User: The target is a MoaD/ThiS family protein from Saprospiraceae, possibly a single domain of it: MITIFIPTPLRRFTSDKSSVIVAARNVTEAIRQLITSHPSLSPYIYDESELIRKHVRIYLGEEDIREKQGTDTLLKDGDELSIIPAIAGGSGLVN

The starting minibinder is: SKEEYLELLKDTFEMHKEDAAGNVKMQKAIMKVMADNIDTVIANDDEGEFSDELVEELQEYAAKFRELAKNTDDYDEQKEAIDELLEWFDEQ

Co-folded model of the target and the binder:
Amino acid sequence: MITIFIPTPLRRFTSDKSSVIVAARNVTEAIRQLITSHPSLSPYIYDESELIRKHVRIYLGEEDIREKQGTDTLLKDGDELSIIPAIAGGSGLVN
Amino acid sequence: SKEEYLELLKDTFEMHKEDAAGNVKMQKAIMKVMADNIDTVIANDDEGEFSDELVEELQEYAAKFRELAKNTDDYDEQKEAIDELLEWFDEQ
């Protein structure tokens, strides 16, 4: 079982929960399970190509998954993911 | 503008401080993202509105946050560092 911590601005889409527990073997599956349970999160997590948005950072424990295998990063029971919105490089500040 | 970038950083950090409350592991990840946000804003200063002194201070906060996230599990020490940065923003 994997715990996914939800940032404050997205908790209105998870019934005000600060975390969601899913069964997954990699980050791709974890996010898919999260969206299946909470479909209103989809436009805030995925772009139109169903890739994780650039300003959405995902950490496995203390490590950014971009420094690992990205969304292919393997997960084990008891792992914790954090979804953290960040300031986007090159484009996000003008919004 | 410099003022718009500093306000964006301050508002984003206040949101991040709220997210970290009571969760040490999320706080460590958030501190690394806060450091990345500083780097992003500095890189986006295409007009060069940040003085060298301001850039250096921001980079020192980013390095401090990365160091604290890496080397301590002391939630209160990490929270105090975040509070110090927010107070620094109030002075700018």
């Amino acid at each position: 079982m994997i715990t996914i911590f939800i940032p404050t601005p997205l908790r209105r889409f998870t019934s005000d929960k600060s975390s969601v527990i899913v069964a997954a073997r990699n980050v791709t599956e974890a996010i898919r399970q999260l969206i299946t349970s909470h479909p209103s999160l989809s436009p805030y997590i995925y772009d139109e190509s169903e890739l994780i948005r650039k300003h959405v950072r995902i950490y496995l424990g203390e490590e950014d998954i971009r420094e690992k295998q990205g969304t292919d990063t393997l997960l084990k029971d008891g792992d914790e993911l954090s979804i953290i919105p960040a300031i986007a490089g090159g484009s996000g500040l003008v919004n | 503008s410099k003022e718009e970038y500093l306000e964006l950083l301050k508002d984003t950090f206040e949101m991040h401080k709220e997210d970290a409350a009571g969760n040490v592991k999320m706080q460590k990840a958030i501190m690394k993202v806060m450091a990345d946000n500083i780097d992003t804003v500095i890189a986006n200063d295409d007009e060069g509105e940040f003085s060298d002194e301001l850039v250096e201070e921001l980079q020192e906060y980013a390095a401090k946050f990365r160091e604290l996230a890496k080397n301590t599990d002391d939630y209160d020490e990490q929270k105090e560092a975040i509070d110090e940065l927010l107070e620094w923003f109030d002075e700018q």

Where do they meet?

Advisor: The binder's first two helices lie against a site that includes the target's strand residues Phe5, Tyr59 and Ile84, the stretch from Pro7 to Arg11, and the tail around Ile87. Target Arg57, Glu62 and Glu80 offer charged partners. All structures and outcomes here are computational predictions, not assay results.

User: What happens if the binder's Lys25 and Met26 both change to Asp?

Advisor: The predicted effect is strongly negative, so the starting design stays. In helix 2, Lys25 forms a salt bridge with target Glu80 and Met26 rests on target Phe5. The variant cannot be placed reliably on the target. Acids plausibly suit neither an acidic neighbour nor an aromatic ring, though either change could be responsible.

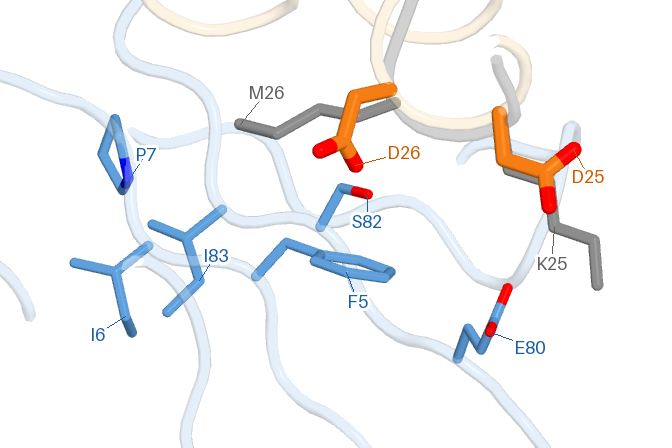
Lys25 to Asp and Met26 to Asp, overlaid on the earlier pose near target Phe5 and Glu80, with old side chains gray, new ones orange and target residues blue. Only one of the repeated predictions is pictured each time, with dashes for its possible hydrogen bonds; the text counts only contacts that most of the models share.

User: What about Asp19 to Gln with Asn44 to Ser?

Advisor: This variant ranks about level and is not kept. Asp19, in helix 1, hydrogen-bonds to the side chain and backbone of target Thr8, whereas Gln only leans on target Pro7. Ser44 loses asparagine's hydrogen bond to the backbone of target Gly90. These bonds seem dispensable, or are offset by new packing from binder Lys25 and Met26.

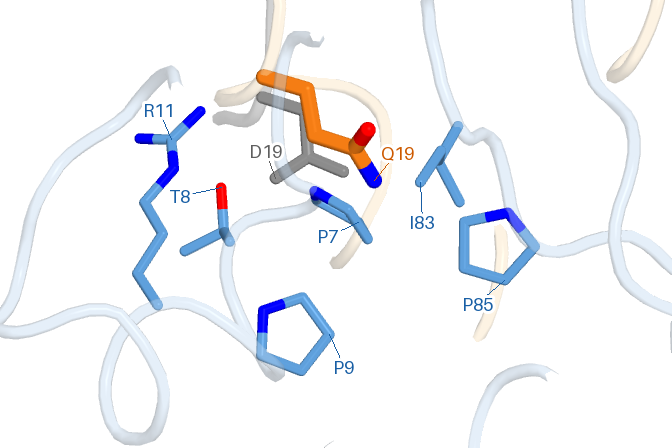
Asp19 to Gln beside target Pro7, Thr8 and Arg11.

User: And Met15 to Phe with Val24 to Leu?

Advisor: The pair is predicted to improve binding, giving a new best design so far. Met15, in helix 1, touches target Pro9, while Phe reaches Pro85 too, and aromatic rings often sit well against proline. Position 24 has no lasting target contact either way. Binder Asp19 also gains a salt bridge to target Arg11, while the one from Lys25 to target Glu80 disappears. Neither change can be credited alone.

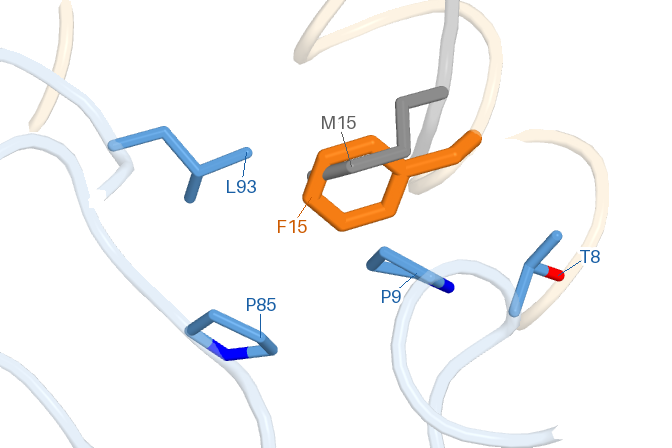
Met15 to Phe with target Pro9 and Pro85.

User: How do Asp19 to Glu and Lys32 to Arg fare on that design?

Advisor: The variant is expected to be a weaker binder, and both changes are dropped. Glu19 keeps the salt bridge to target Arg11 and a hydrogen bond to Thr8, but loses the backbone bond and the packing there. In helix 2, Arg32 trades lysine's hydrogen bond to the backbone of target Glu62 for contact with target Tyr59 and a salt bridge to target Glu67. Charges are preserved, so the longer side chains may simply fit less well.

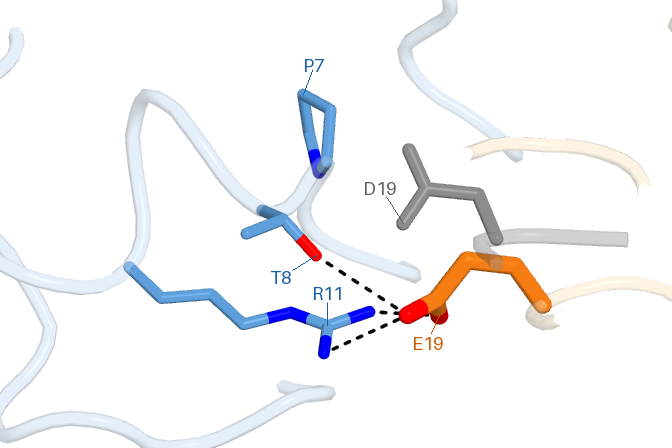
Asp19 to Glu near target Pro7, Thr8 and Arg11.

User: What does Met26 to Lys do alone?

Advisor: Its predicted effect is positive, making this the best design so far. Like methionine, lysine lies against target Phe5, probably through its long hydrocarbon stem. It also brings a positive charge near target Arg11, normally a drawback, so the contacts do not explain the gain.

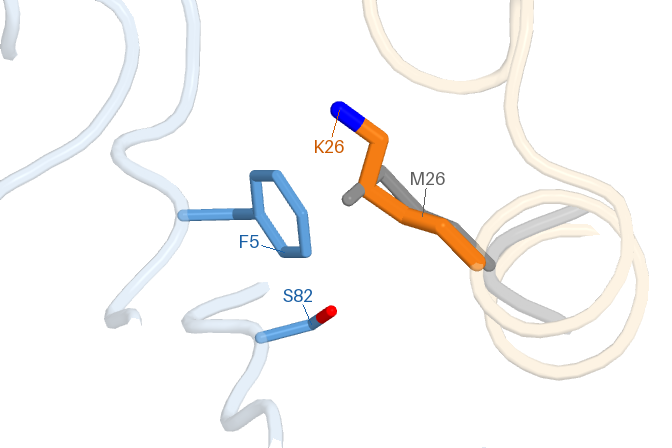
Met26 to Lys beside target Phe5 and Ser82.

User: Suppose His16 changes to Phe, Lys26 to Arg and Ile30 to Asn?

Advisor: That variant ranks lower and is set aside. Phe16 sits against target Ile84, which histidine only grazes. Arg26 stays on target Phe5 and adds hydrogen bonds to Ser82 and the Ile83 backbone. However, Asn30 largely gives up isoleucine's contact with target Ile84, and binder Asp19 loses its packing. A polar group facing a hydrophobic patch is a plausible cost, though it is not isolated here.

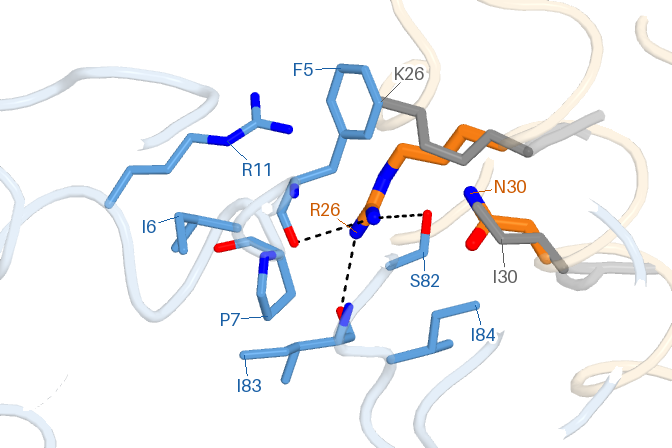
Lys26 to Arg and Ile30 to Asn among target Phe5, Ser82, Ile83 and Ile84.

User: How about Val33 to Ile?

Advisor: It is predicted to impair binding, so valine stays. From helix 2, Val33 nestles among target Arg57, Tyr59, Ile84 and Ala86. Isoleucine meets the same residues, which suggests that its extra carbon crowds an already filled space. Farther off, binder Leu8 loses touch with target Leu93.

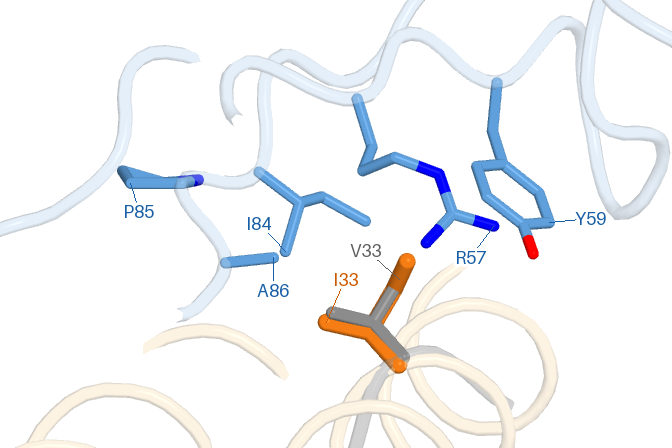
Val33 to Ile amid target Arg57, Tyr59, Ile84 and Ala86.

User: And Asp46 to Glu?

Advisor: The predicted effect is neutral, and Asp stays. Neither acid at this loop position makes a persistent target contact. Binder Leu8 again leaves target Leu93, so that loss alone probably matters little.

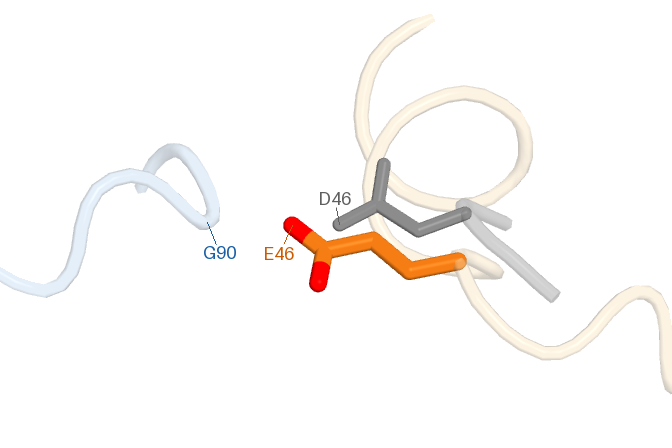
Asp46 to Glu near target Gly90.

User: What about Asn37 to Ser?

Advisor: The ranking is essentially unchanged, so it is not adopted here. In helix 2, serine retains asparagine's packing and backbone hydrogen bond with target Ile87, but no longer reaches Ala86. Binder His16 gains a hydrogen bond to the backbone of target Pro85, while binder Asn44 loses its bond to Gly90. The exchanges appear to balance.

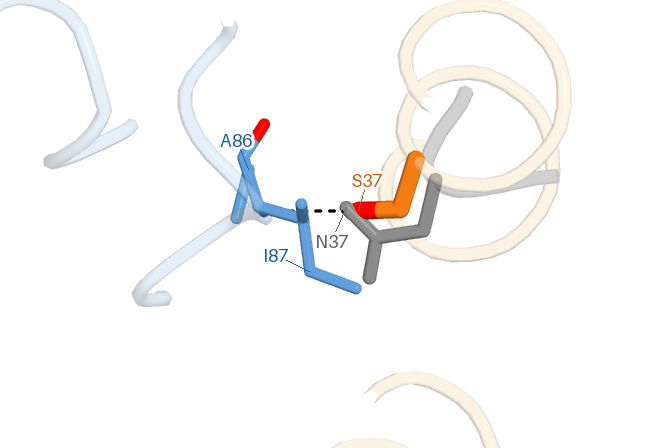
Asn37 to Ser beside target Ala86 and Ile87.

User: What if Asn37 to Ser comes with the binder's Leu9 to Met and Glu67 to Asp?

Advisor: This combination is expected to be a stronger binder, and all three changes enter the best design so far. Met9, in helix 1, touches target Ile87 as leucine does, perhaps fitting it more flexibly. Ser37 holds its backbone hydrogen bond, and binder His16 again bonds to target Pro85. Position 67, in helix 3, stays clear of the target. Since Ser37 alone is neutral, the gain presumably involves one or both of the other changes.

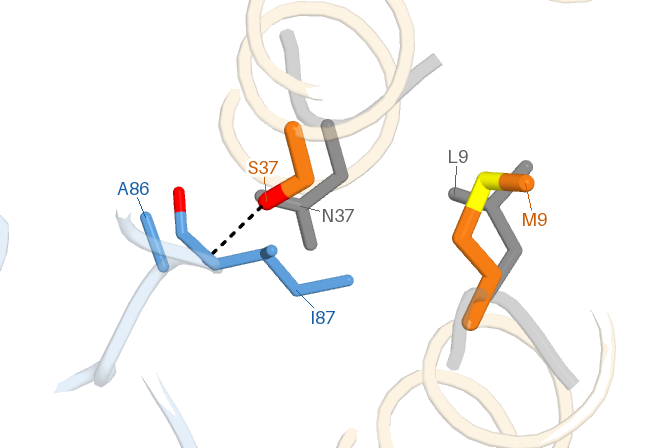
Asn37 to Ser and Leu9 to Met around target Ala86 and Ile87.

User: How do Phe13 to Val and Lys28 to Tyr turn out?

Advisor: They rank far lower, with no trustworthy binding arrangement, and are discarded. Lys28, in helix 2, forms a salt bridge with target Glu62, which tyrosine cannot reproduce. Phe13, in helix 1, only brushes target Ile87, but shrinking it might disturb the binder's own packing. The two effects cannot be separated.

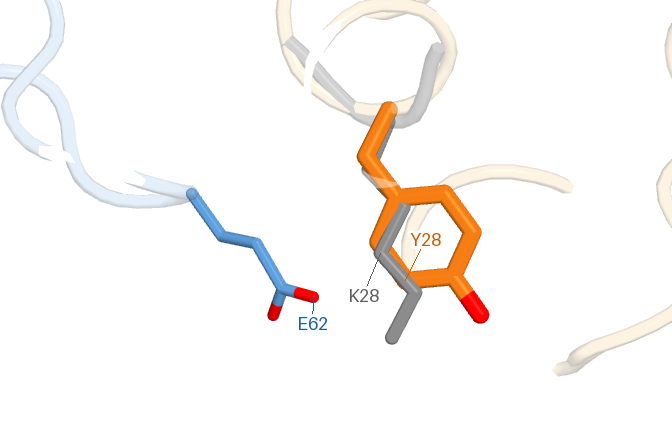
Lys28 to Tyr beside target Glu62.

User: And the binder's Leu8 to Trp with Thr40 to Ile?

Advisor: These are predicted to impair binding severely, so neither is kept. Leu8, in helix 1, lies against target Ile87 and Leu93, while Trp contacts Ile87 and Ala88. Position 40, in helix 2, only skims the target as either residue. Added bulk may displace the target's tail, but these modest contact shifts do not account for so large a drop.

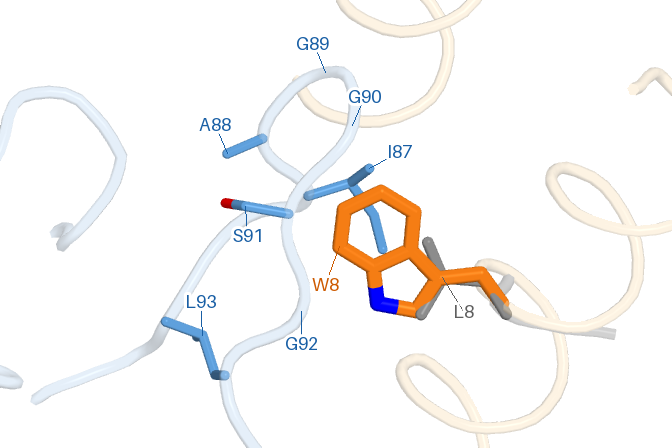
Leu8 to Trp along the target's tail from Ile87 to Leu93.

User: What does Ser51 to Gly do?

Advisor: It makes no appreciable difference to the ranking, and serine remains. This binder loop position stays off the target with either residue.

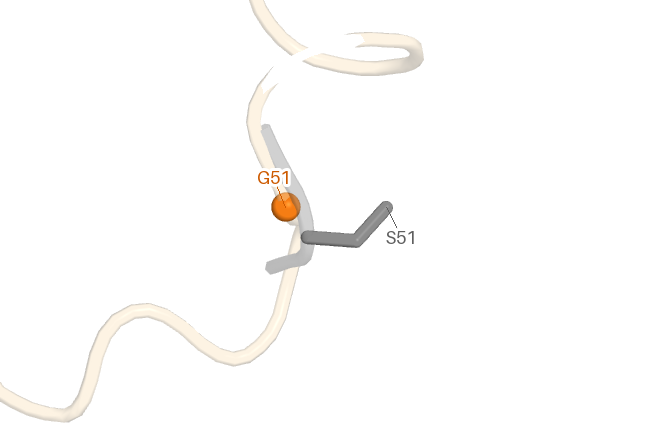
Ser51 to Gly, with no target residue close enough to draw.

User: What about Ile30 to Met, Val33 to Thr and Ser37 to Thr together?

Advisor: The variant is expected to be a much weaker binder and is rejected. Its position on the target is uncertain, so no new contacts can be read. The original residues line one face of helix 2, with Ile30 and Val33 on target Ile84 and Ser37 bonded to the Ile87 backbone. Altering shape and polarity along that face may spoil the fit.

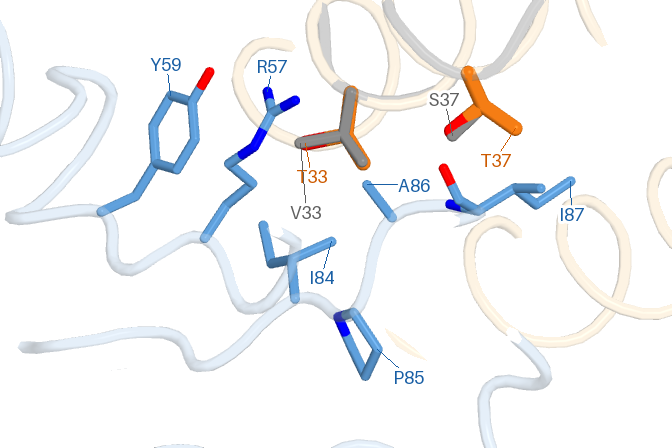
Val33 to Thr and Ser37 to Thr, overlaid on the earlier pose near target Tyr59, Ile84 and Ile87.

User: And Val33 to Thr by itself?

Advisor: The predicted effect is negative, though less so than for the triple change, and valine is retained. Threonine hydrogen-bonds to target Tyr59 and still meets Ile84 and Ala86, but loses valine's packing on Arg57 and Tyr59. Binder Ile30 also slips off target Ile84. Together with the isoleucine result, this suggests the pocket prefers both valine's size and its nonpolar surface.

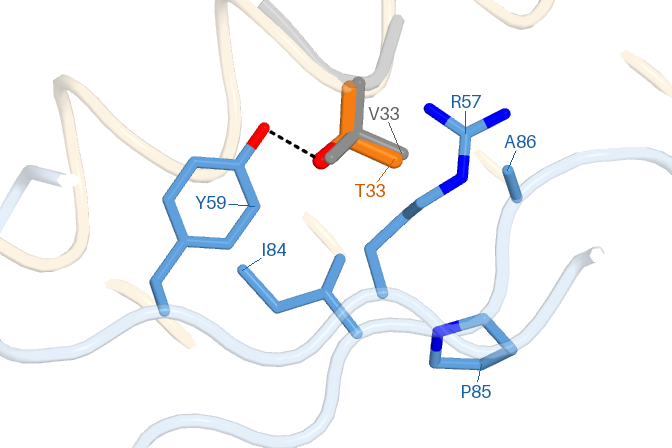
Val33 to Thr among target Arg57, Tyr59, Ile84 and Ala86.

User: What happens with Phe15 to Met, Met31 to Leu and Ser51 to Gly?

Advisor: The variant ranks about the same and is not carried forward. Met15 touches target Pro9 and Pro85, whereas Phe15 in this design touches only Pro9. Positions 31 and 51 do not engage the target. An aromatic ring at 15 therefore looks optional, which cautions against crediting it with the earlier gain.

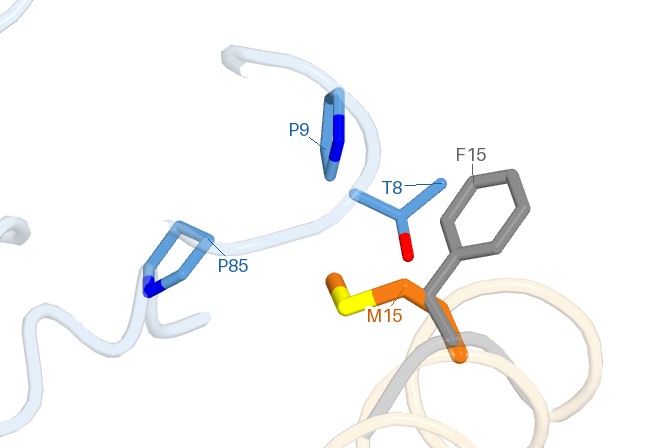
Phe15 to Met beside target Thr8, Pro9 and Pro85.

User: Which design is best overall?

Advisor: It is the one carrying Leu9 to Met, Met15 to Phe, Val24 to Leu, Met26 to Lys, Asn37 to Ser and Glu67 to Asp. It ranks far higher than the start, and its interface is predicted with confidence.

Its sequence is: SKEEYLELMKDTFEFHKEDAAGNLKKQKAIMKVMADSIDTVIANDDEGEFSDELVEELQEYAAKFRDLAKNTDDYDEQKEAIDELLEWFDEQ

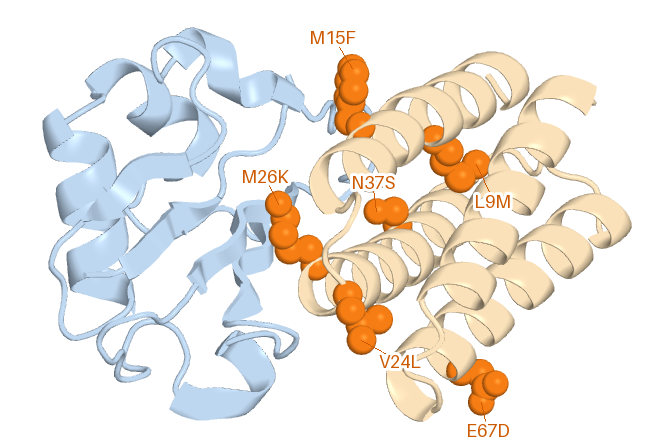
The whole final complex, with the target pale blue, the binder pale orange and side chains that differ from the start as orange spheres.

User: What does this target want from a binder?

Advisor: The predictions favor a close nonpolar fit. Binder Val33 is the clearest case, since both a larger and a more polar residue rank lower. Beside it, Ala29 and Ile30 cover target Tyr59 and Ile84, while binder Leu8, Met9, Thr12 and Val41 surround target Ile87. Phe or Met suits position 15 against target Pro9, and Lys is preferred to Met at 26 against target Phe5.

Around that core, the favored design pairs binder Asp19 with target Thr8 and Arg11, Lys28 with target Glu62, and Asp36 with target Arg57. Binder His16 and Lys32 hydrogen-bond to the target's backbone, as does either Ser or Asn at 37.

On evidence from combined changes only, the predictions argue against acids at binder positions 25 and 26, a polar residue at 30, losing Lys28 along with Phe13, and extra bulk at 8 and 40. New hydrogen bonds or salt bridges do not appear to compensate for a poorer fit.